# A nanobody against an HxlR-type protein, side chain by side chain

Our target was an HTH hxlR-type domain-containing protein from Hyphomicrobiales: MSGAVVSLKNRMPGARREIDLAGLDFGNCPVRDMMQQIGGKWSTLLLEVLADRPYRFGELRRMIPDISQRMLTQTLRDLQRDGYIDREVFPTKPPSVEYSMTELGRSLYQPLSQLLNWAEANHDAVRAARSHFDSTDK

Our starting binder was this nanobody: EVQLVESGGGLVQPGGSLTLSCAASGSTFRIFYFAWYRQAPGKKRELVAGIYSMGITTYADSVKGRFTISRDNAKNSVYLQMNSLRAEDTAVYYCAVLNLSMPPPGHWGQGTLVTVSS

Modelled complex:
Amino acid sequence: MSGAVVSLKNRMPGARREIDLAGLDFGNCPVRDMMQQIGGKWSTLLLEVLADRPYRFGELRRMIPDISQRMLTQTLRDLQRDGYIDREVFPTKPPSVEYSMTELGRSLYQPLSQLLNWAEANHDAVRAARSHFDSTDK
Amino acid sequence: EVQLVESGGGLVQPGGSLTLSCAASGSTFRIFYFAWYRQAPGKKRELVAGIYSMGITTYADSVKGRFTISRDNAKNSVYLQMNSLRAEDTAVYYCAVLNLSMPPPGHWGQGTLVTVSS
């Protein structure tokens, strides 16, 4: 009989993670899935640009001159497929297309930008730790 | 408006090294893209290297492996480390910037002369 419930207010050293007991599927990780989607060379840069305002395709080409048209098209399509951006056609002459960040995309970008800021601020510290580890031969 | 101050140009022998720097100042807080261009006498201005806010770099084929671009976002500054310099690298080097608040065109510096001669 195991009617006692262990309180985990202060997680003790060696304690099992309570999440495993809640039946979470660690083999189906949403964090890994998201990181793979946004891990492309241009994906985070395009999200940064679109967090500012909507842009037309040609404007995006000019803001990121090094991206090929094929790569820009594919990256925008992938971001749209996951619902991070919208594509809207306006009935101008000629017709114009704008890309904009969705509410979902903005909710992703907010924590992503914090992670990127952390990485920039701590880059030297991480490299120093790596150098120290490598010099002590593990 | 952004103001750009380039420095570090000079005379150097073939095989030598120089570091160019460019500091951006003004009301723009974040620079999305820094680039170095160069223009040799009688030739068109050409892209040498570029660096985006997230550290993505690009290089002209003629300088890959010899030049390294870097940026310091806290100082709104960009640097070009030029190693293994050759006579064909002789040019005026220009810093260029682009920010997100305004569409292109970018903003250009006055240029700094690099002369590679024995």

The site was mostly helical. The nanobody's Phe32 and Tyr52 covered a hydrophobic patch around the target's Leu45 and Ile64, while polar side chains met the target's Glu48 and Asp66. Nothing was measured in a lab: every structure and every effect was a computed prediction.

I'll number each chain sequentially, without an antibody scheme. Each mutant was made from, and compared with, the best design so far, which I'll call the parent sequence.

## CDR2 and the target's helices

Looking at tyrosine 52 to isoleucine with methionine 54 to threonine, the predicted verdict was strongly unfavorable. Tyr52 had rested against the target's Trp42, Leu45 and Ile64 through Asp66, hydrogen bonding to both the backbone and side chain of Asp66. Met54 had touched the target's Thr44, Leu45, Glu48 and Leu116. The mutant could not be placed reliably, and we can't divide the blame.

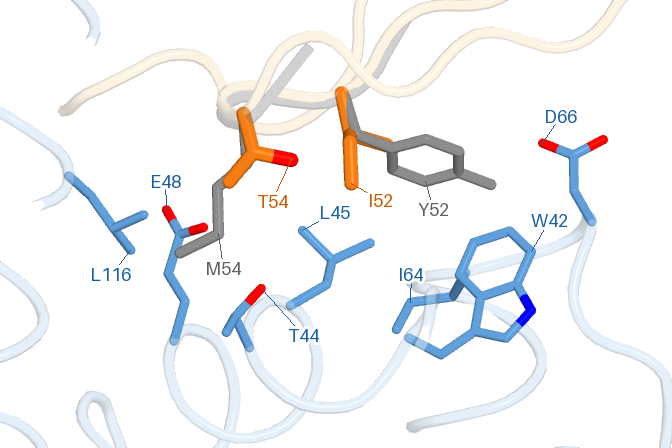
Tyrosine 52 to isoleucine and methionine 54 to threonine, laid onto the parent pose near target Trp42 and Leu116, with old side chains gray, new ones orange and target residues blue. Throughout, dashed lines are the polar contacts of just the one model drawn; the description keeps to bonds found in a majority of the models.

If tyrosine 52 to histidine were made alone, predicted binding would be severely compromised. No dependable pose emerged. Histidine is aromatic but smaller and more polar, and presumably could not both cover the hydrophobic patch and reach the target's Asp66.

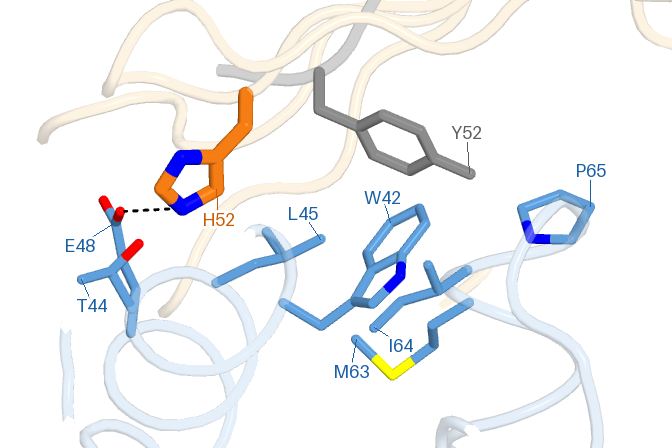
Tyrosine 52 to histidine, with target Trp42, Leu45 and Ile64.

As for methionine 54 to tyrosine, this mutant was predicted to bind more tightly, and it became the parent sequence. The ring kept the target's Glu48 and Leu116, gave up Thr44 and Leu45, and gained Asn117 and a hydrogen bond to Tyr109. A broad, rigid side chain apparently suited this helical surface better than a flexible one.

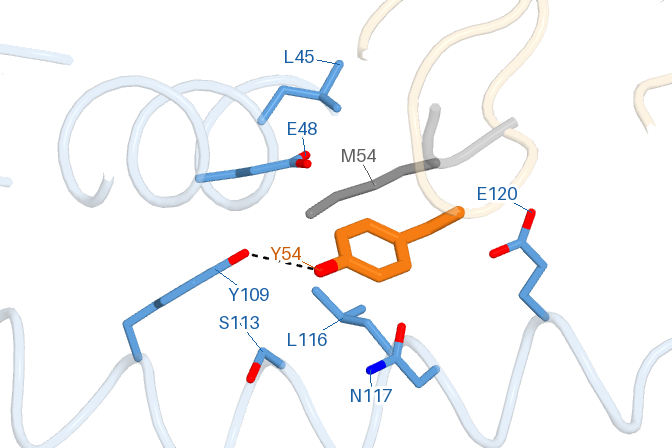
Methionine 54 to tyrosine, with target Tyr109, Leu116 and Asn117.

According to the prediction, tyrosine 54 to arginine with isoleucine 56 to leucine made the binder far worse at holding the target. Its placement became uncertain. Arginine put a charge where the ring had met the target's Leu116, and leucine reshaped a side chain that had lain against the target's Lys41 and Leu45. Either could have been costly.

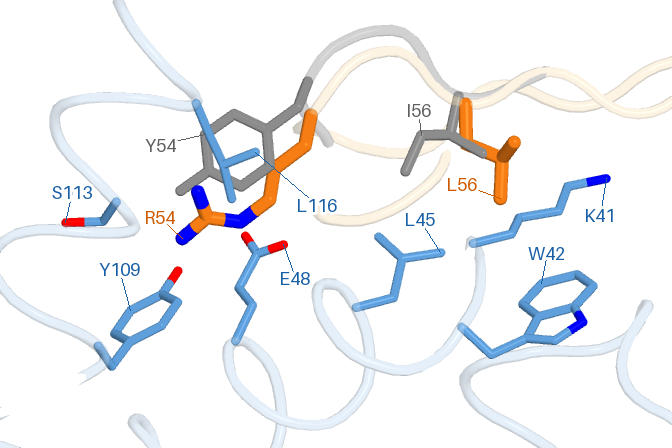
Tyrosine 54 to arginine and isoleucine 56 to leucine, laid onto the parent pose near target Lys41, Leu45 and Leu116.

## CDR3 and CDR2, around the target's Met63 and Leu116

For leucine 98 to isoleucine with serine 101 to glycine, the computed verdict was favorable, and both edits were carried forward. Leu98 had touched only the target's Met63, whereas Ile98 also reached Pro65. Ser101 had grazed the target's Asp52, and Gly101 made no lasting contact. The extra hydrophobic packing is a plausible explanation, but neither edit was tried alone.

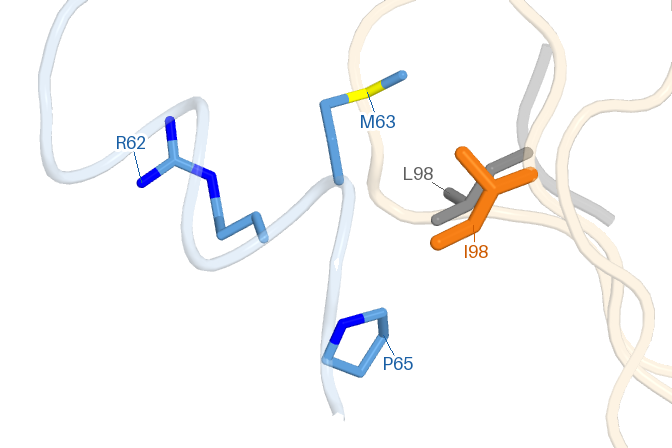
Leucine 98 to isoleucine, with target Arg62, Met63 and Pro65.

If tyrosine 54 to phenylalanine were made, binding would be expected to stay about the same, so the parent sequence kept tyrosine. Phenylalanine still met the target's Glu48, Leu116 and Asn117 but lost the hydrogen bond to Tyr109. That suggests the ring mattered more than its hydroxyl, although a new backbone hydrogen bond from the binder's Gly101 to the target's Tyr55 may have compensated.

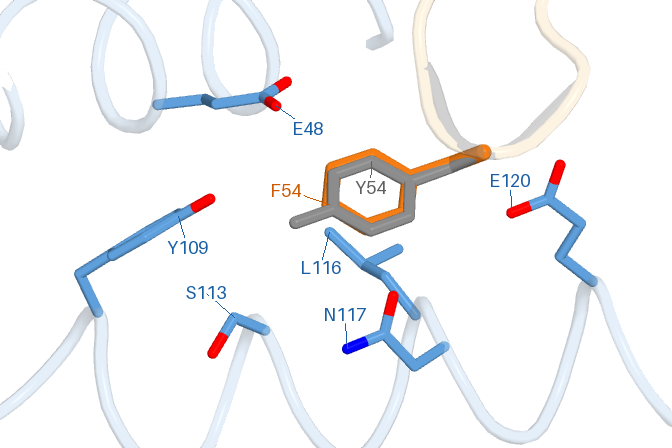
Tyrosine 54 to phenylalanine, with target Tyr109, Leu116 and Asn117.

Turning to tyrosine 52 to valine with tyrosine 54 to isoleucine, the mutant was predicted to bind far more loosely. There was no trustworthy pose to inspect. Two short, branched side chains probably could not fill the space of two rings, and neither could supply their hydrogen bonds.

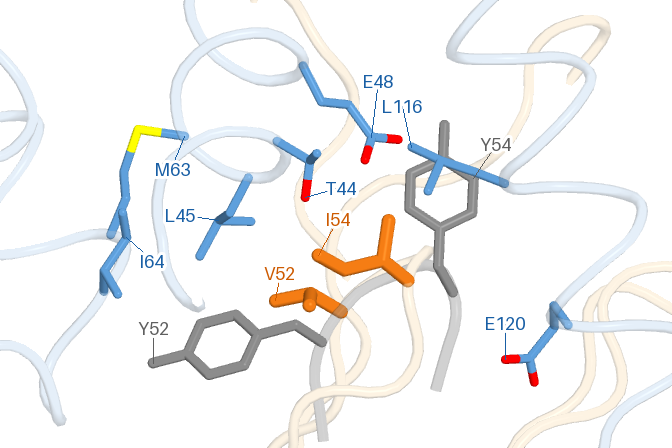
Tyrosine 52 to valine and tyrosine 54 to isoleucine, with target Leu45, Ile64 and Leu116.

## Around the target's Pro65 and Glu48

By the prediction, tyrosine 33 to proline left the binder much worse at holding the target. Tyr33 had leaned on the target's Pro65, and the mutant found no convincing position. Proline removes the aromatic ring and constrains the backbone, so both packing and local shape may have suffered.

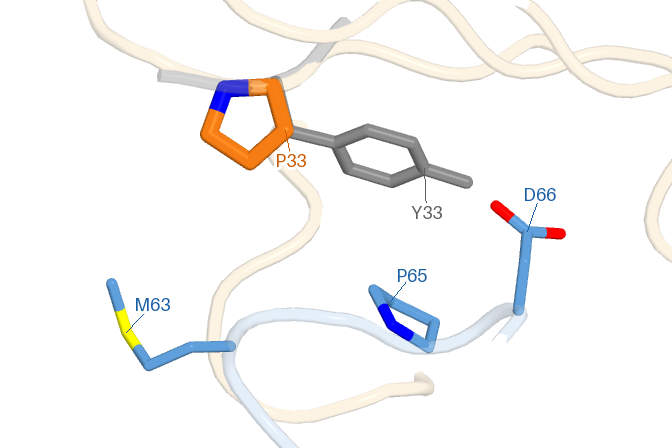
Tyrosine 33 to proline, laid onto the parent pose near target Met63, Pro65 and Asp66.

Looking at serine 53 to glycine with glycine 101 to asparagine, the modelled verdict was heavily unfavorable. Ser53 had hydrogen bonded to the target's Glu48, which glycine has no side chain to do. Gly101 had lacked a steady partner, though its flexibility might have helped the loop. With the pose unresolved, the cause stayed open.

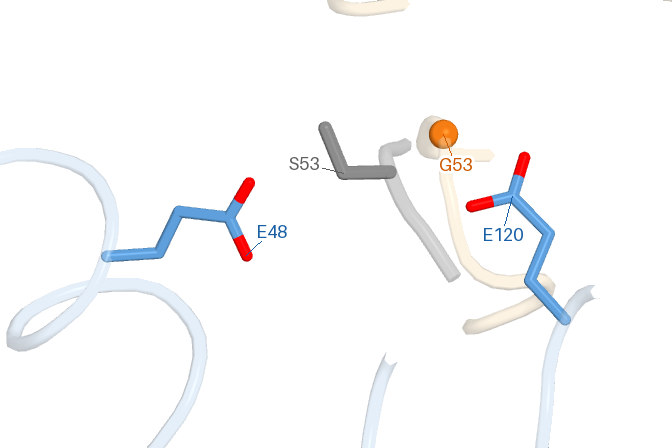
Serine 53 to glycine, with target Glu48 and Glu120.

If phenylalanine 32 to methionine and tyrosine 52 to asparagine were made together, predicted binding would be badly weakened. Phe32 had nestled among the target's Leu45, Glu48, Val49, Met63 and Ile64, sharing that patch with the binder's Tyr52. No reliable complex appeared, perhaps because so much nonpolar surface was lost at once.

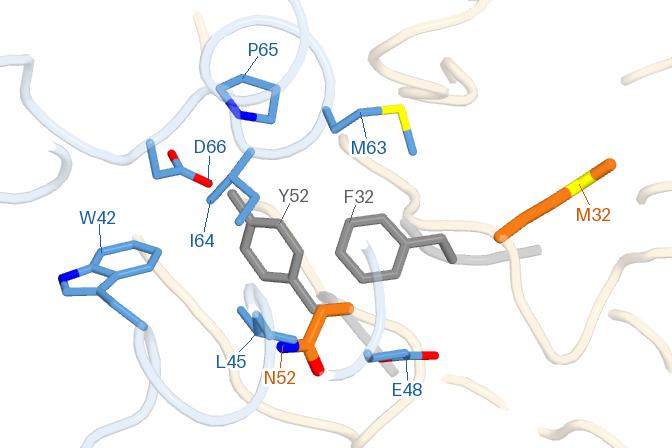
Phenylalanine 32 to methionine and tyrosine 52 to asparagine, laid onto the parent pose near target Leu45, Ile64 and Asp66.

As for tyrosine 33 to asparagine, the binder was predicted to hold on much more loosely. Contact with the target's Pro65 gave way to a hydrogen bond with the backbone of its Met63, and the nanobody sat differently. Aromatic rings pack well against proline, and a small amide seemed a poor substitute.

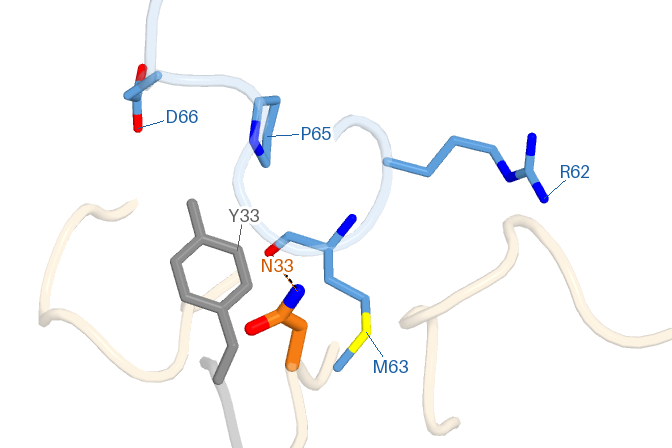
Tyrosine 33 to asparagine, with target Met63 and Pro65.

According to the prediction, tyrosine 33 to alanine with proline 104 to alanine made the grip far worse. Pro104 had lain against the target's Arg62 and Met63, so both edits trimmed side chains facing the same stretch of target. The pose was doubtful. Losing Tyr33 might have sufficed, so we can't judge Pro104 separately.

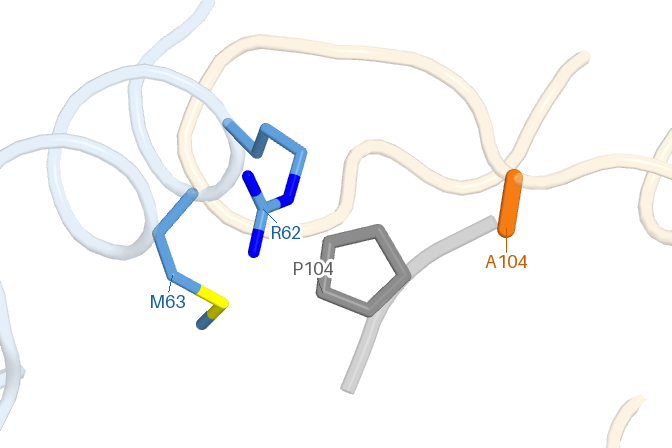
Proline 104 to alanine, laid onto the parent pose near target Arg62 and Met63.

## The binder's CDR2 and CDR3 loops

For tyrosine 52 to phenylalanine, the predicted verdict was sharply unfavorable. Only a hydroxyl was removed, yet the nanobody could no longer be placed with confidence. I infer that hydrogen bonding to the target's Asp66 was central to Tyr52's role. Notice that the same swap had been neutral at position 54.

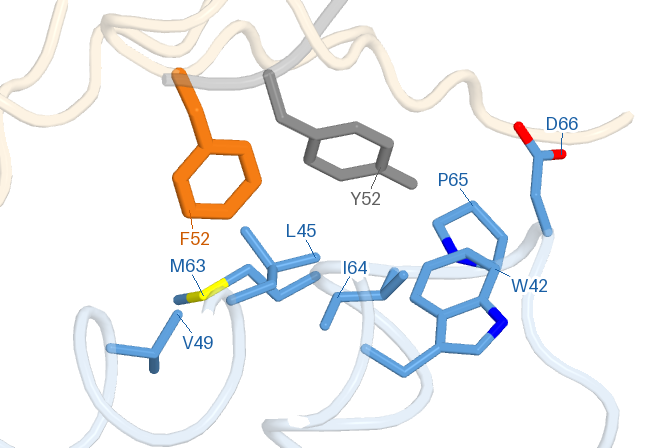
Tyrosine 52 to phenylalanine, with target Trp42, Pro65 and Asp66.

If asparagine 99 to tyrosine and proline 105 to glycine were made, binding would be expected to improve, and both entered the parent sequence. Position 99 only brushed the target's Met63 before and after, and position 105 had no stable contact either way. The contacts at these positions didn't explain the gain, though CDR3's shape or flexibility may have changed.

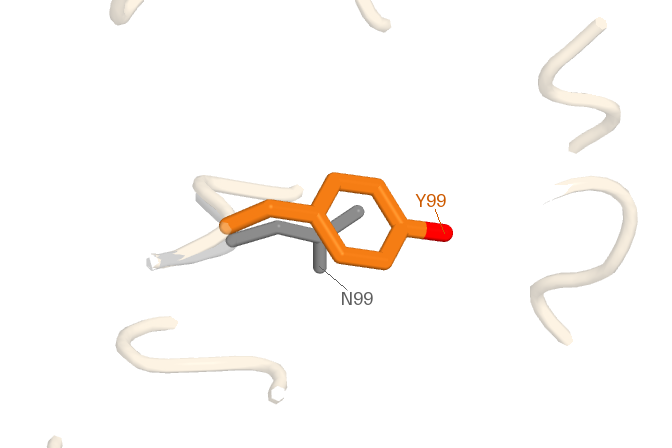
Asparagine 99 to tyrosine, with no target residue close enough to draw.

Turning to tyrosine 52 to leucine with tyrosine 54 to asparagine, modelled binding was far looser. Leucine could not reproduce Tyr52's hydrogen bonds to the target's Asp66, and asparagine lacked the ring that had covered the target's Leu116 and Asn117. Without a credible pose, their shares of the loss remained unknown.

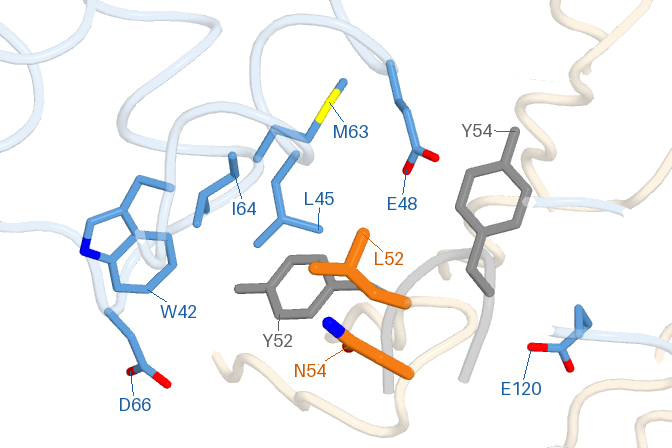
Tyrosine 52 to leucine and tyrosine 54 to asparagine, with target Trp42, Glu48 and Asp66.

## The whole interface

The best design overall was this one: EVQLVESGGGLVQPGGSLTLSCAASGSTFRIFYFAWYRQAPGKKRELVAGIYSYGITTYADSVKGRFTISRDNAKNSVYLQMNSLRAEDTAVYYCAVIYLGMPPGGHWGQGTLVTVSS

It carried Tyr54, Ile98, Tyr99, Gly101 and Gly105. Its interface was modelled with confidence, and its predicted binding was far better than the starting nanobody's.

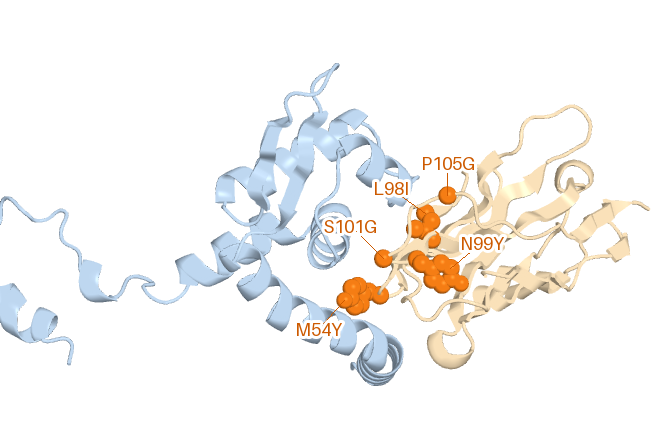
The final complex, with the target pale blue, the binder pale orange and side chains that differ from the start as orange spheres.

So what does this target want? The predictions favored tyrosine at binder position 52, with its ring on the hydrophobic patch and its hydrogen bonds to the target's Asp66. They favored tyrosine at 33 against the target's Pro65, and either tyrosine or phenylalanine at 54 against its Leu116 and Asn117.

The best model also kept the binder's Arg30 and Ser53 paired with the target's Glu48, and Thr58 with the target's Asp66. The binder's Phe32, Ile56, Ile98, Leu100 and Pro104 supplied nonpolar packing. None of these supporting residues was tested alone, and the CDR3 gains came only as pairs: Ile98 with Gly101, and Tyr99 with Gly105.

The predictions argued against any of the tried replacements for Tyr52, even phenylalanine, and against small residues at 33. Trading the ring at 54 for a nonaromatic side chain also fared badly, though always alongside another edit.